The target is the bacterial NIF system FeS cluster assembly NifU C-terminal domain-containing protein.

Target sequence: MEEQSEQVQEVLSKLRPFLLRDGGDVELVDVEDGIVRLRLMGACGNCPSSTITLKAGIERALMAEVPGVTEIEQVF

Starting minibinder, 79 residues: SARLLRIFEETLEEFRGEMSDASRRRIRDVFRAAAAEIDAKGANDEEQIDIRMDRGEELLSADDLSLYKMIIMVVIVLN

Here is the predicted structure of the unmutated complex.
Amino acid sequence: MEEQSEQVQEVLSKLRPFLLRDGGDVELVDVEDGIVRLRLMGACGNCPSSTITLKAGIERALMAEVPGVTEIEQVF
Amino acid sequence: SARLLRIFEETLEEFRGEMSDASRRRIRDVFRAAAAEIDAKGANDEEQIDIRMDRGEELLSADDLSLYKMIIMVVIVLN
């Protein structure tokens, strides 16, 4: 649980420079039962098509790098 | 960097169903052009992100750019 949350934060920290340059950011809300809940902020959170693509990319990255992650959920 | 290109190509293939063959070719061309510029300049990590984003914004349509950004995110994490 704590280790998984730290692994998620590590992945997100790698992505933050990219997201910040693109006018957005991401915040980890929690990790529970393999579901990572994220808040996408700024430009990333306001455009549905961009949000869908960013969520897919973040989901793929988290599932590849963090054992036990099965789903990403966006929190508004 | 053979590792980075391999990760990019694997990621591009994984998302084949999300784009046309033409979009896939355009995205690949831009990634390779950015890679050549990065190599020629000896860019550091922050400069590499800037170069990849600048070339994507310059050369790709809005739809292609969204897919390109997704792929770059995956490549950054998996590298």

Every structure and binding outcome here is a prediction from a modeled interface, not a measurement.

Round 1 makes the binder changes D50->E, M53->W and D54->E on helix 3, and the design ranks about level with the start. W53 lies against target F18 and R21, as the methionine does, and adds a hydrogen bond to target D22. E50 keeps the salt bridge to target R21, but E54 loses it, and binder K69 and I72 leave target F18. Gains and losses may cancel, and the start remains the parent sequence.

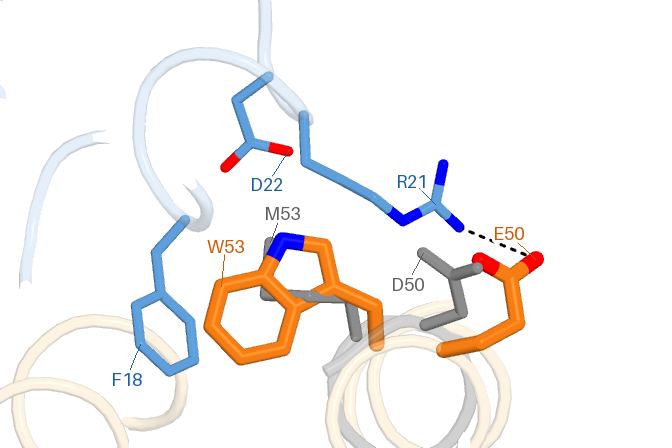
M53->W and D50->E beside target F18, R21 and D22, with old side chains in gray, new ones in orange and target residues in blue. Dashes in these pictures mark polar contacts in a single prediction; the text follows the consensus of the predictions, so the two can differ.

Round 2 tries L67->F and I76->L on helix 4, leaving predicted binding about the same. Either side chain at 67 only grazes target T53, and L76 rests on target F18 just as isoleucine does, as might be expected of two similarly sized hydrophobic residues. Neither change is kept.

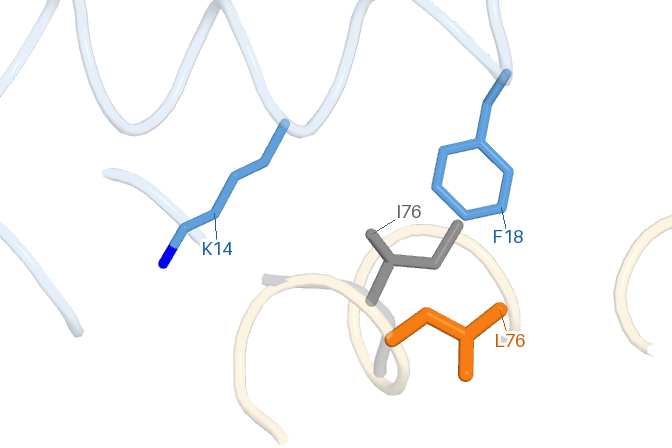
I76->L with target K14 and F18.

In round 3, A2->E and A22->E are expected to have little effect on affinity. These positions, on binder helices 1 and 2, make no lasting contact with the target before or after, so the new charges probably have nothing to engage. The parent sequence stands.

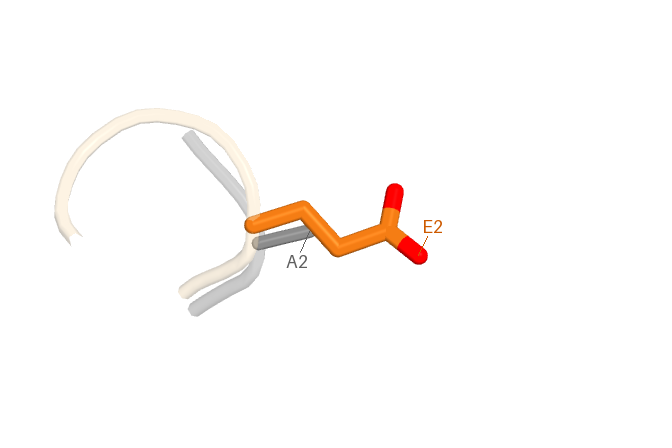
A2->E, with no target residue near enough to draw.

Round 4 pairs D50->G with M73->W, and predicted binding is far weaker. In the parent sequence, D50 forms a salt bridge with target R21, while M73 sits among target L15, F18 and L54. The variant cannot be placed reliably on the target, so its contacts are unknown. Glycine removes the charge and may loosen helix 3, and tryptophan may crowd the hydrophobic site. Both are dropped.

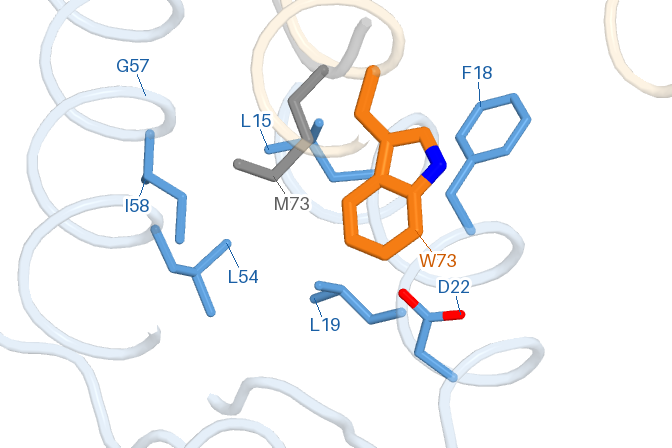
M73->W amid target residues including L15, F18 and L54.

With M53->L and S61->D, round 5 ranks better. L53 retains target F18 and R21 and also reaches target D22, whereas loop position 61 has no stable contact in either form. Binder M73 extends its packing to target G57 and I58, and binder E18 replaces E14 as the salt-bridge partner of target R60. Leucine may seat the helices more snugly, though the two changes are not separated. Both enter the parent sequence.

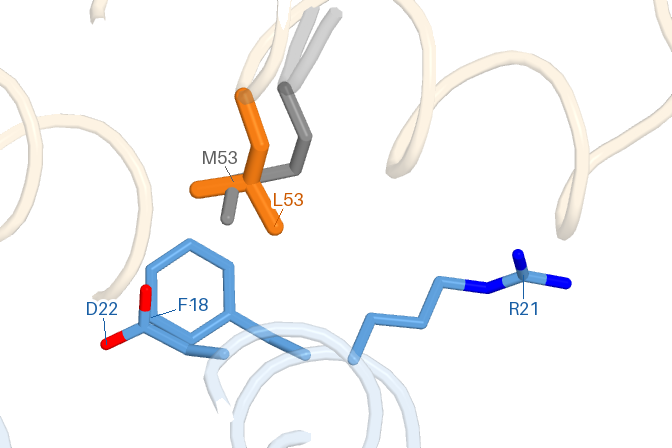
M53->L next to target F18, R21 and D22.

Round 6 introduces I49->W and M73->W, which together are expected to reduce affinity. On helix 3, I49 touches target P17, F18 and R21, but W49 keeps only F18. W73 holds target L15 and L54 while giving up F18, G57 and I58. The larger rings thus reach less of the target, which suggests a poor fit, and they are not retained.

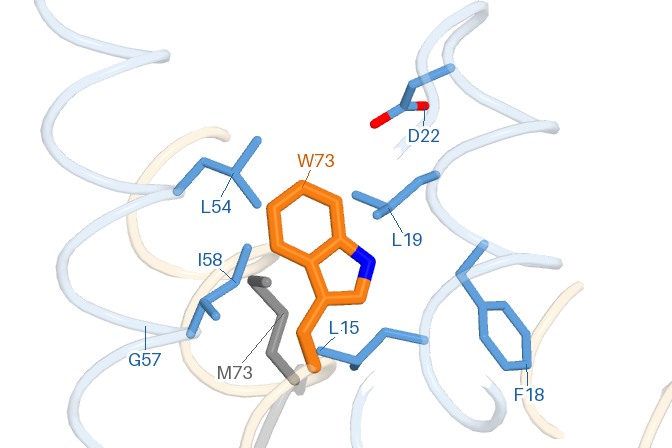
M73->W with target residues including L15, F18, L54, G57 and I58.

Predicted binding is weaker in round 7, with E18->Y and I49->E. On helix 1, Y18 trades the salt bridge with target R60 for packing against target A56. E49 merely brushes target F18, where isoleucine spans P17, F18 and R21. A carboxylate is plausibly a poor partner for those proline and phenylalanine rings. The parent sequence is unchanged.

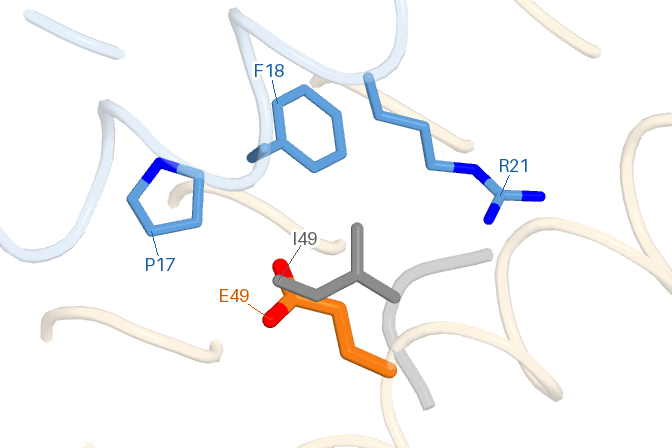
I49->E facing target P17, F18 and R21.

Round 8 combines D50->E and L53->Q and ranks far worse. E50 scarcely reaches target R21, against which the aspartate packs. Q53 stays on target F18 and R21 but loses D22, and binder I49 comes away from the target too. A polar amide may cover target F18 less well than leucine, although either change could contribute. Both are discarded.

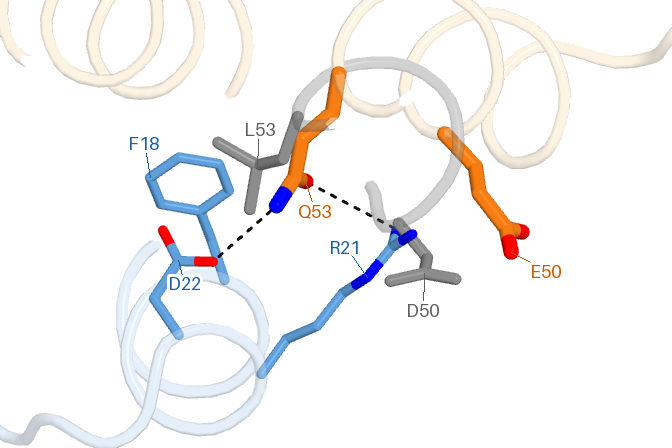
L53->Q and D50->E near target F18, R21 and D22.

Round 9 places V77->L and L78->F at the end of helix 4, and is expected to reduce affinity sharply. V77 nestles among target V11, L15, A61 and E65 and makes a backbone hydrogen bond to target K14. L77 loses that bond and the E65 contact, while position 78 shifts from target E65 to A64. The added bulk may displace the helix end, and the pair is not kept.

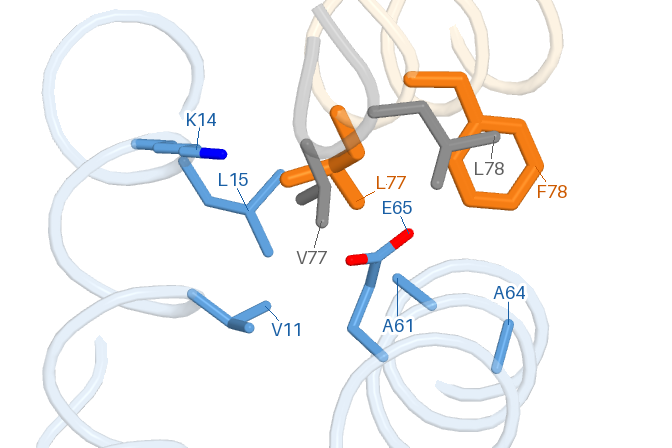
V77->L and L78->F with target V11, K14, L15, A61, A64 and E65.

D50->Y and S66->T make round 10 rank worse. Y50 still lies against target R21 but offers no negative charge. On helix 4, T66 keeps touching target T53 yet lacks the hydrogen bond that serine makes, perhaps because its extra methyl group turns the hydroxyl away. The parent sequence stays.

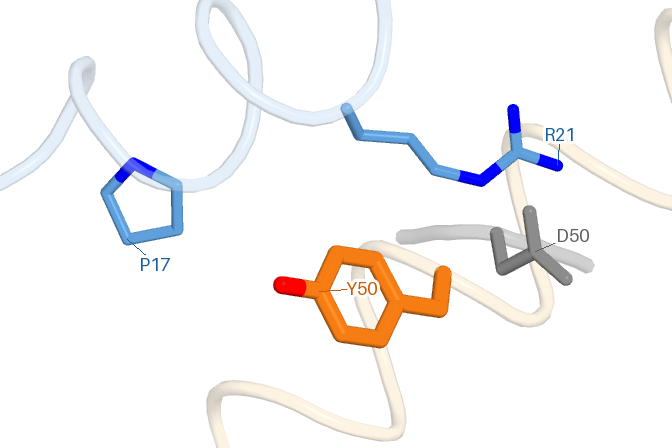
D50->Y beside target P17 and R21.

Round 11 tests E57->Q and V74->F, with essentially unchanged predicted binding. Q57 removes a negative charge from beside target D22, and F74 spreads from target R60 onto A61 and A64. Both look helpful, but binder M73 loses target I58, which may offset them. Neither is carried forward.

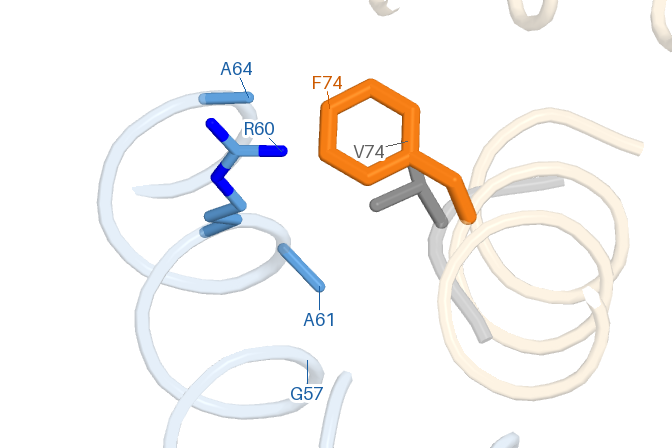
V74->F with target G57, R60, A61 and A64.

In round 12, F15->Q and M70->S weaken predicted binding. Q15 on helix 1 still meets target R60. On helix 4, M70 lies across target T53, A56 and G57, whereas S70 only skims T53 and G57, and is probably too short to cover this stretch of small residues. Binder I49 also loses its packing. Both changes are set aside.

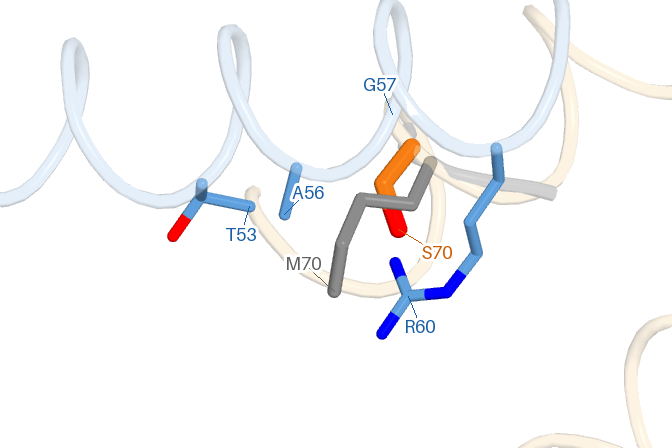
M70->S opposite target T53, A56, G57 and R60.

Round 13 brings E46->Q and V77->I, and the design ranks much worse. Neutral Q46 on helix 3 gives up a salt bridge with target R21. Like leucine before it, I77 keeps target V11, L15 and A61 but loses E65 and the backbone hydrogen bond to K14. The repeated pattern suggests little room beyond valine, though the lost charge may matter too. The parent sequence is retained.

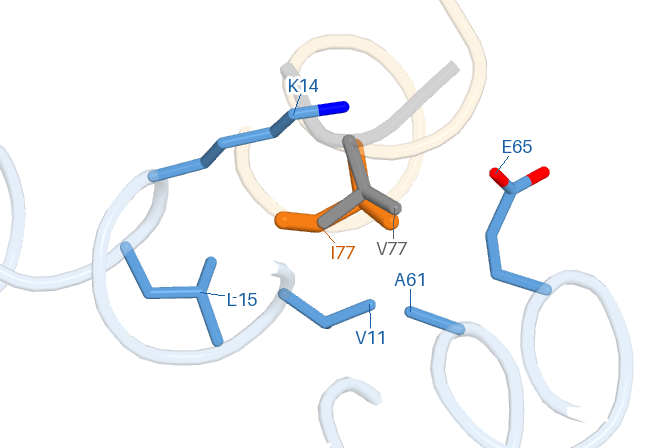
V77->I among target V11, K14, L15, A61 and E65.

Round 14, with D45->Y and M70->Q, is expected to enhance affinity. Position 45 on helix 3 has no persistent contact either way, and Q70 keeps target A56 and G57 while releasing T53. Binder K69 picks up target T53 and binder I76 gains target L15, but binder I49 loses its packing. These contacts do not clearly explain the improvement. Both changes join the parent sequence.

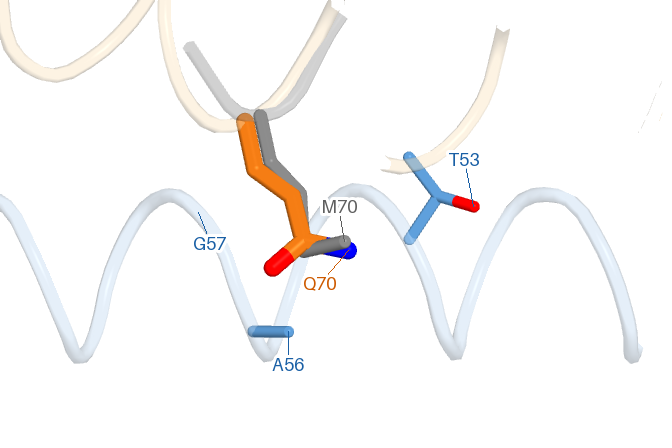
M70->Q with target T53, A56 and G57.

Round 15 makes A22->S, D29->R and L78->K, and predicted binding is stronger. The first two lie on helix 2, without stable target contacts. L78 packs against target E65, while K78 only brushes A64 and E65. Elsewhere, binder Y45 settles on target P17, and binder I49 regains target P17 and F18. A more positive binder may suit this acidic target, but neither new charge forms a salt bridge with it. All three changes are carried forward.

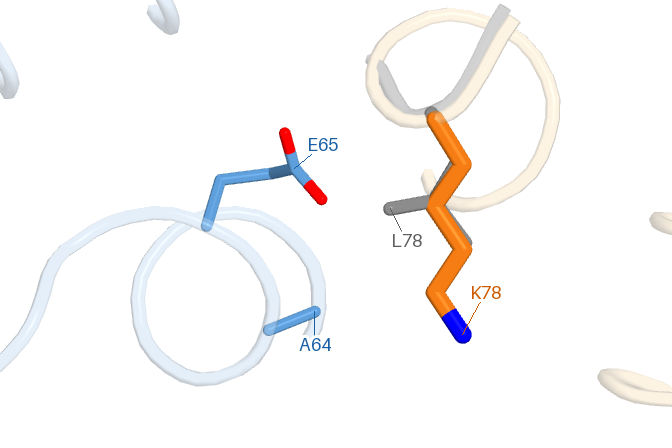
L78->K near target A64 and E65.

Round 16 applies A35->V, L53->M and G56->A and ranks worse. Binder positions 35 and 56 remain out of steady contact, and M53 touches target F18 and R21 as leucine does, so the contacts leave the decline unexplained. It agrees with round 5 in hinting at a preference for leucine, though effects within the binder are possible. None is kept.

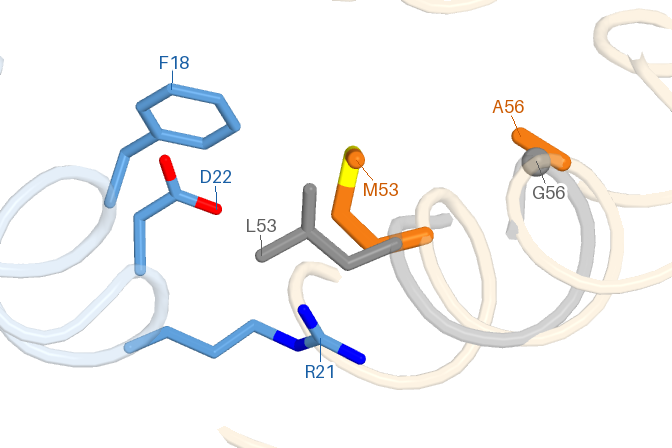
L53->M and G56->A with target F18, R21 and D22.

In round 17, D50->S and Q70->H are expected to reduce affinity. S50 loses the salt bridge to target R21. H70 stays on target A56 and G57 but exchanges glutamine's hydrogen bond to target R60 for one to the backbone of target T53. It also packs on that threonine, possibly displacing binder S66 and K69, which both lose contact with it. The parent sequence stands.

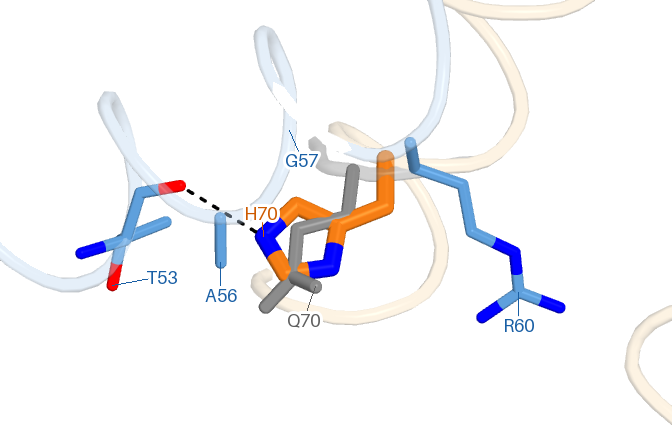
Q70->H beside target T53, A56, G57 and R60.

Y45->W and M73->F give weaker predicted binding in round 18. W45 leaves target P17 and hardly reaches target F18. F73 keeps target L15, L54, G57 and I58 but swaps F18 for L19, and binder K69 loses target F18 as well. A rigid ring may fit this site less well than flexible methionine. Both changes are dropped.

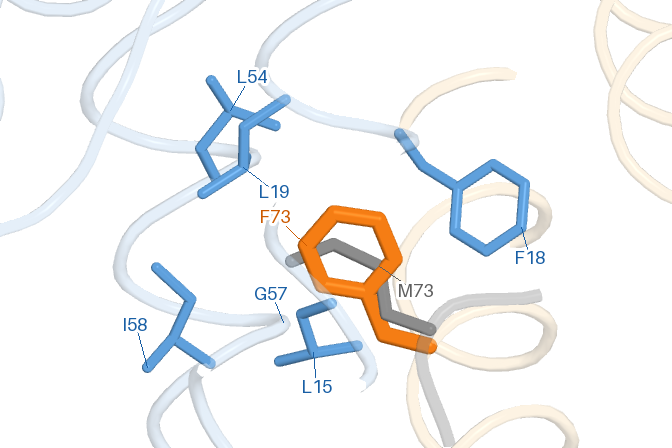
M73->F amid target L15, F18, L19, L54, G57 and I58.

Round 19 tries M73->S and V74->A, and predicted binding is far weaker. Of the target residues around M73 (L15, F18, L54, G57 and I58), serine retains only F18, and A74 no longer reaches target R60. The small side chains probably leave the hydrophobic center of the interface unfilled. Neither is adopted.

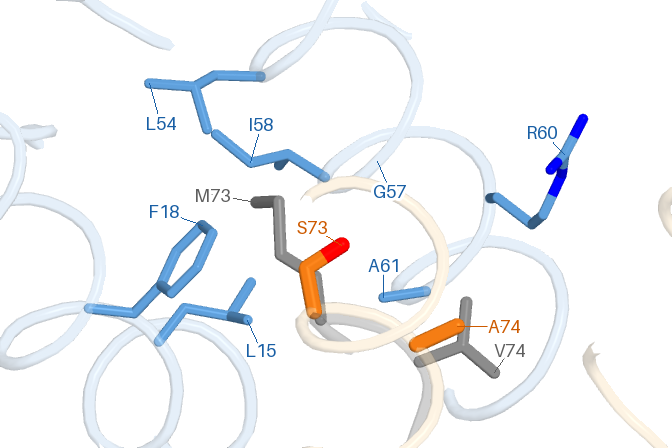
M73->S and V74->A with target L15, F18, L54, G57, I58, R60 and A61.

The best design overall is the parent sequence from round 15, which ranks far better than the start. It carries A22->S, D29->R, D45->Y, M53->L, S61->D, M70->Q and L78->K.

Final sequence: SARLLRIFEETLEEFRGEMSDSSRRRIRRVFRAAAAEIDAKGANYEEQIDIRLDRGEELLDADDLSLYKQIIMVVIVKN

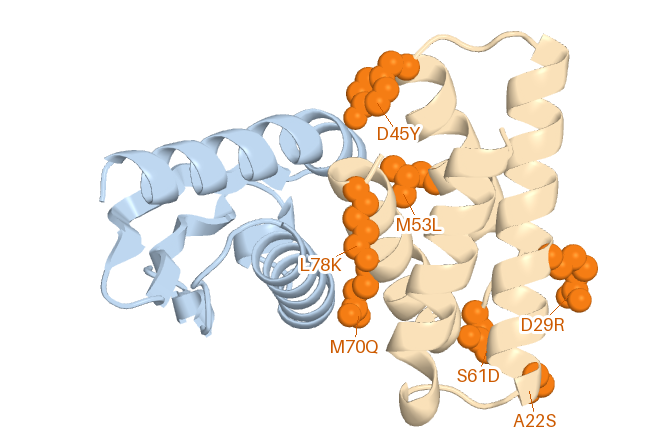
The final complex, with the target in pale blue, the binder in pale orange and side chains that differ from the start as orange spheres.

Against this target, the predictions favor a closely fitted hydrophobic center on binder helix 4, although preferences at single positions are inferred from grouped changes. Flexible M73 fills the space among target L15, F18, L54, G57 and I58, and small V77 fits by target V11, L15 and A61 while its backbone bonds to target K14. Aliphatic binder residues I49, L53, I72 and I76 surround target F18, and binder F15 and V74 rest on target R60.

Around that center, the predictions favor complementary polar groups: acidic D50 and E18 for target R21 and R60 respectively, basic K69 for target D22, the S66 hydroxyl for target T53, and the long amide of Q70 for target R60. They disfavor designs with aromatic residues or serine at 73, larger side chains at 77, glutamate or tryptophan at 49, glutamine at 53, serine or histidine at 70, or no acid at 50.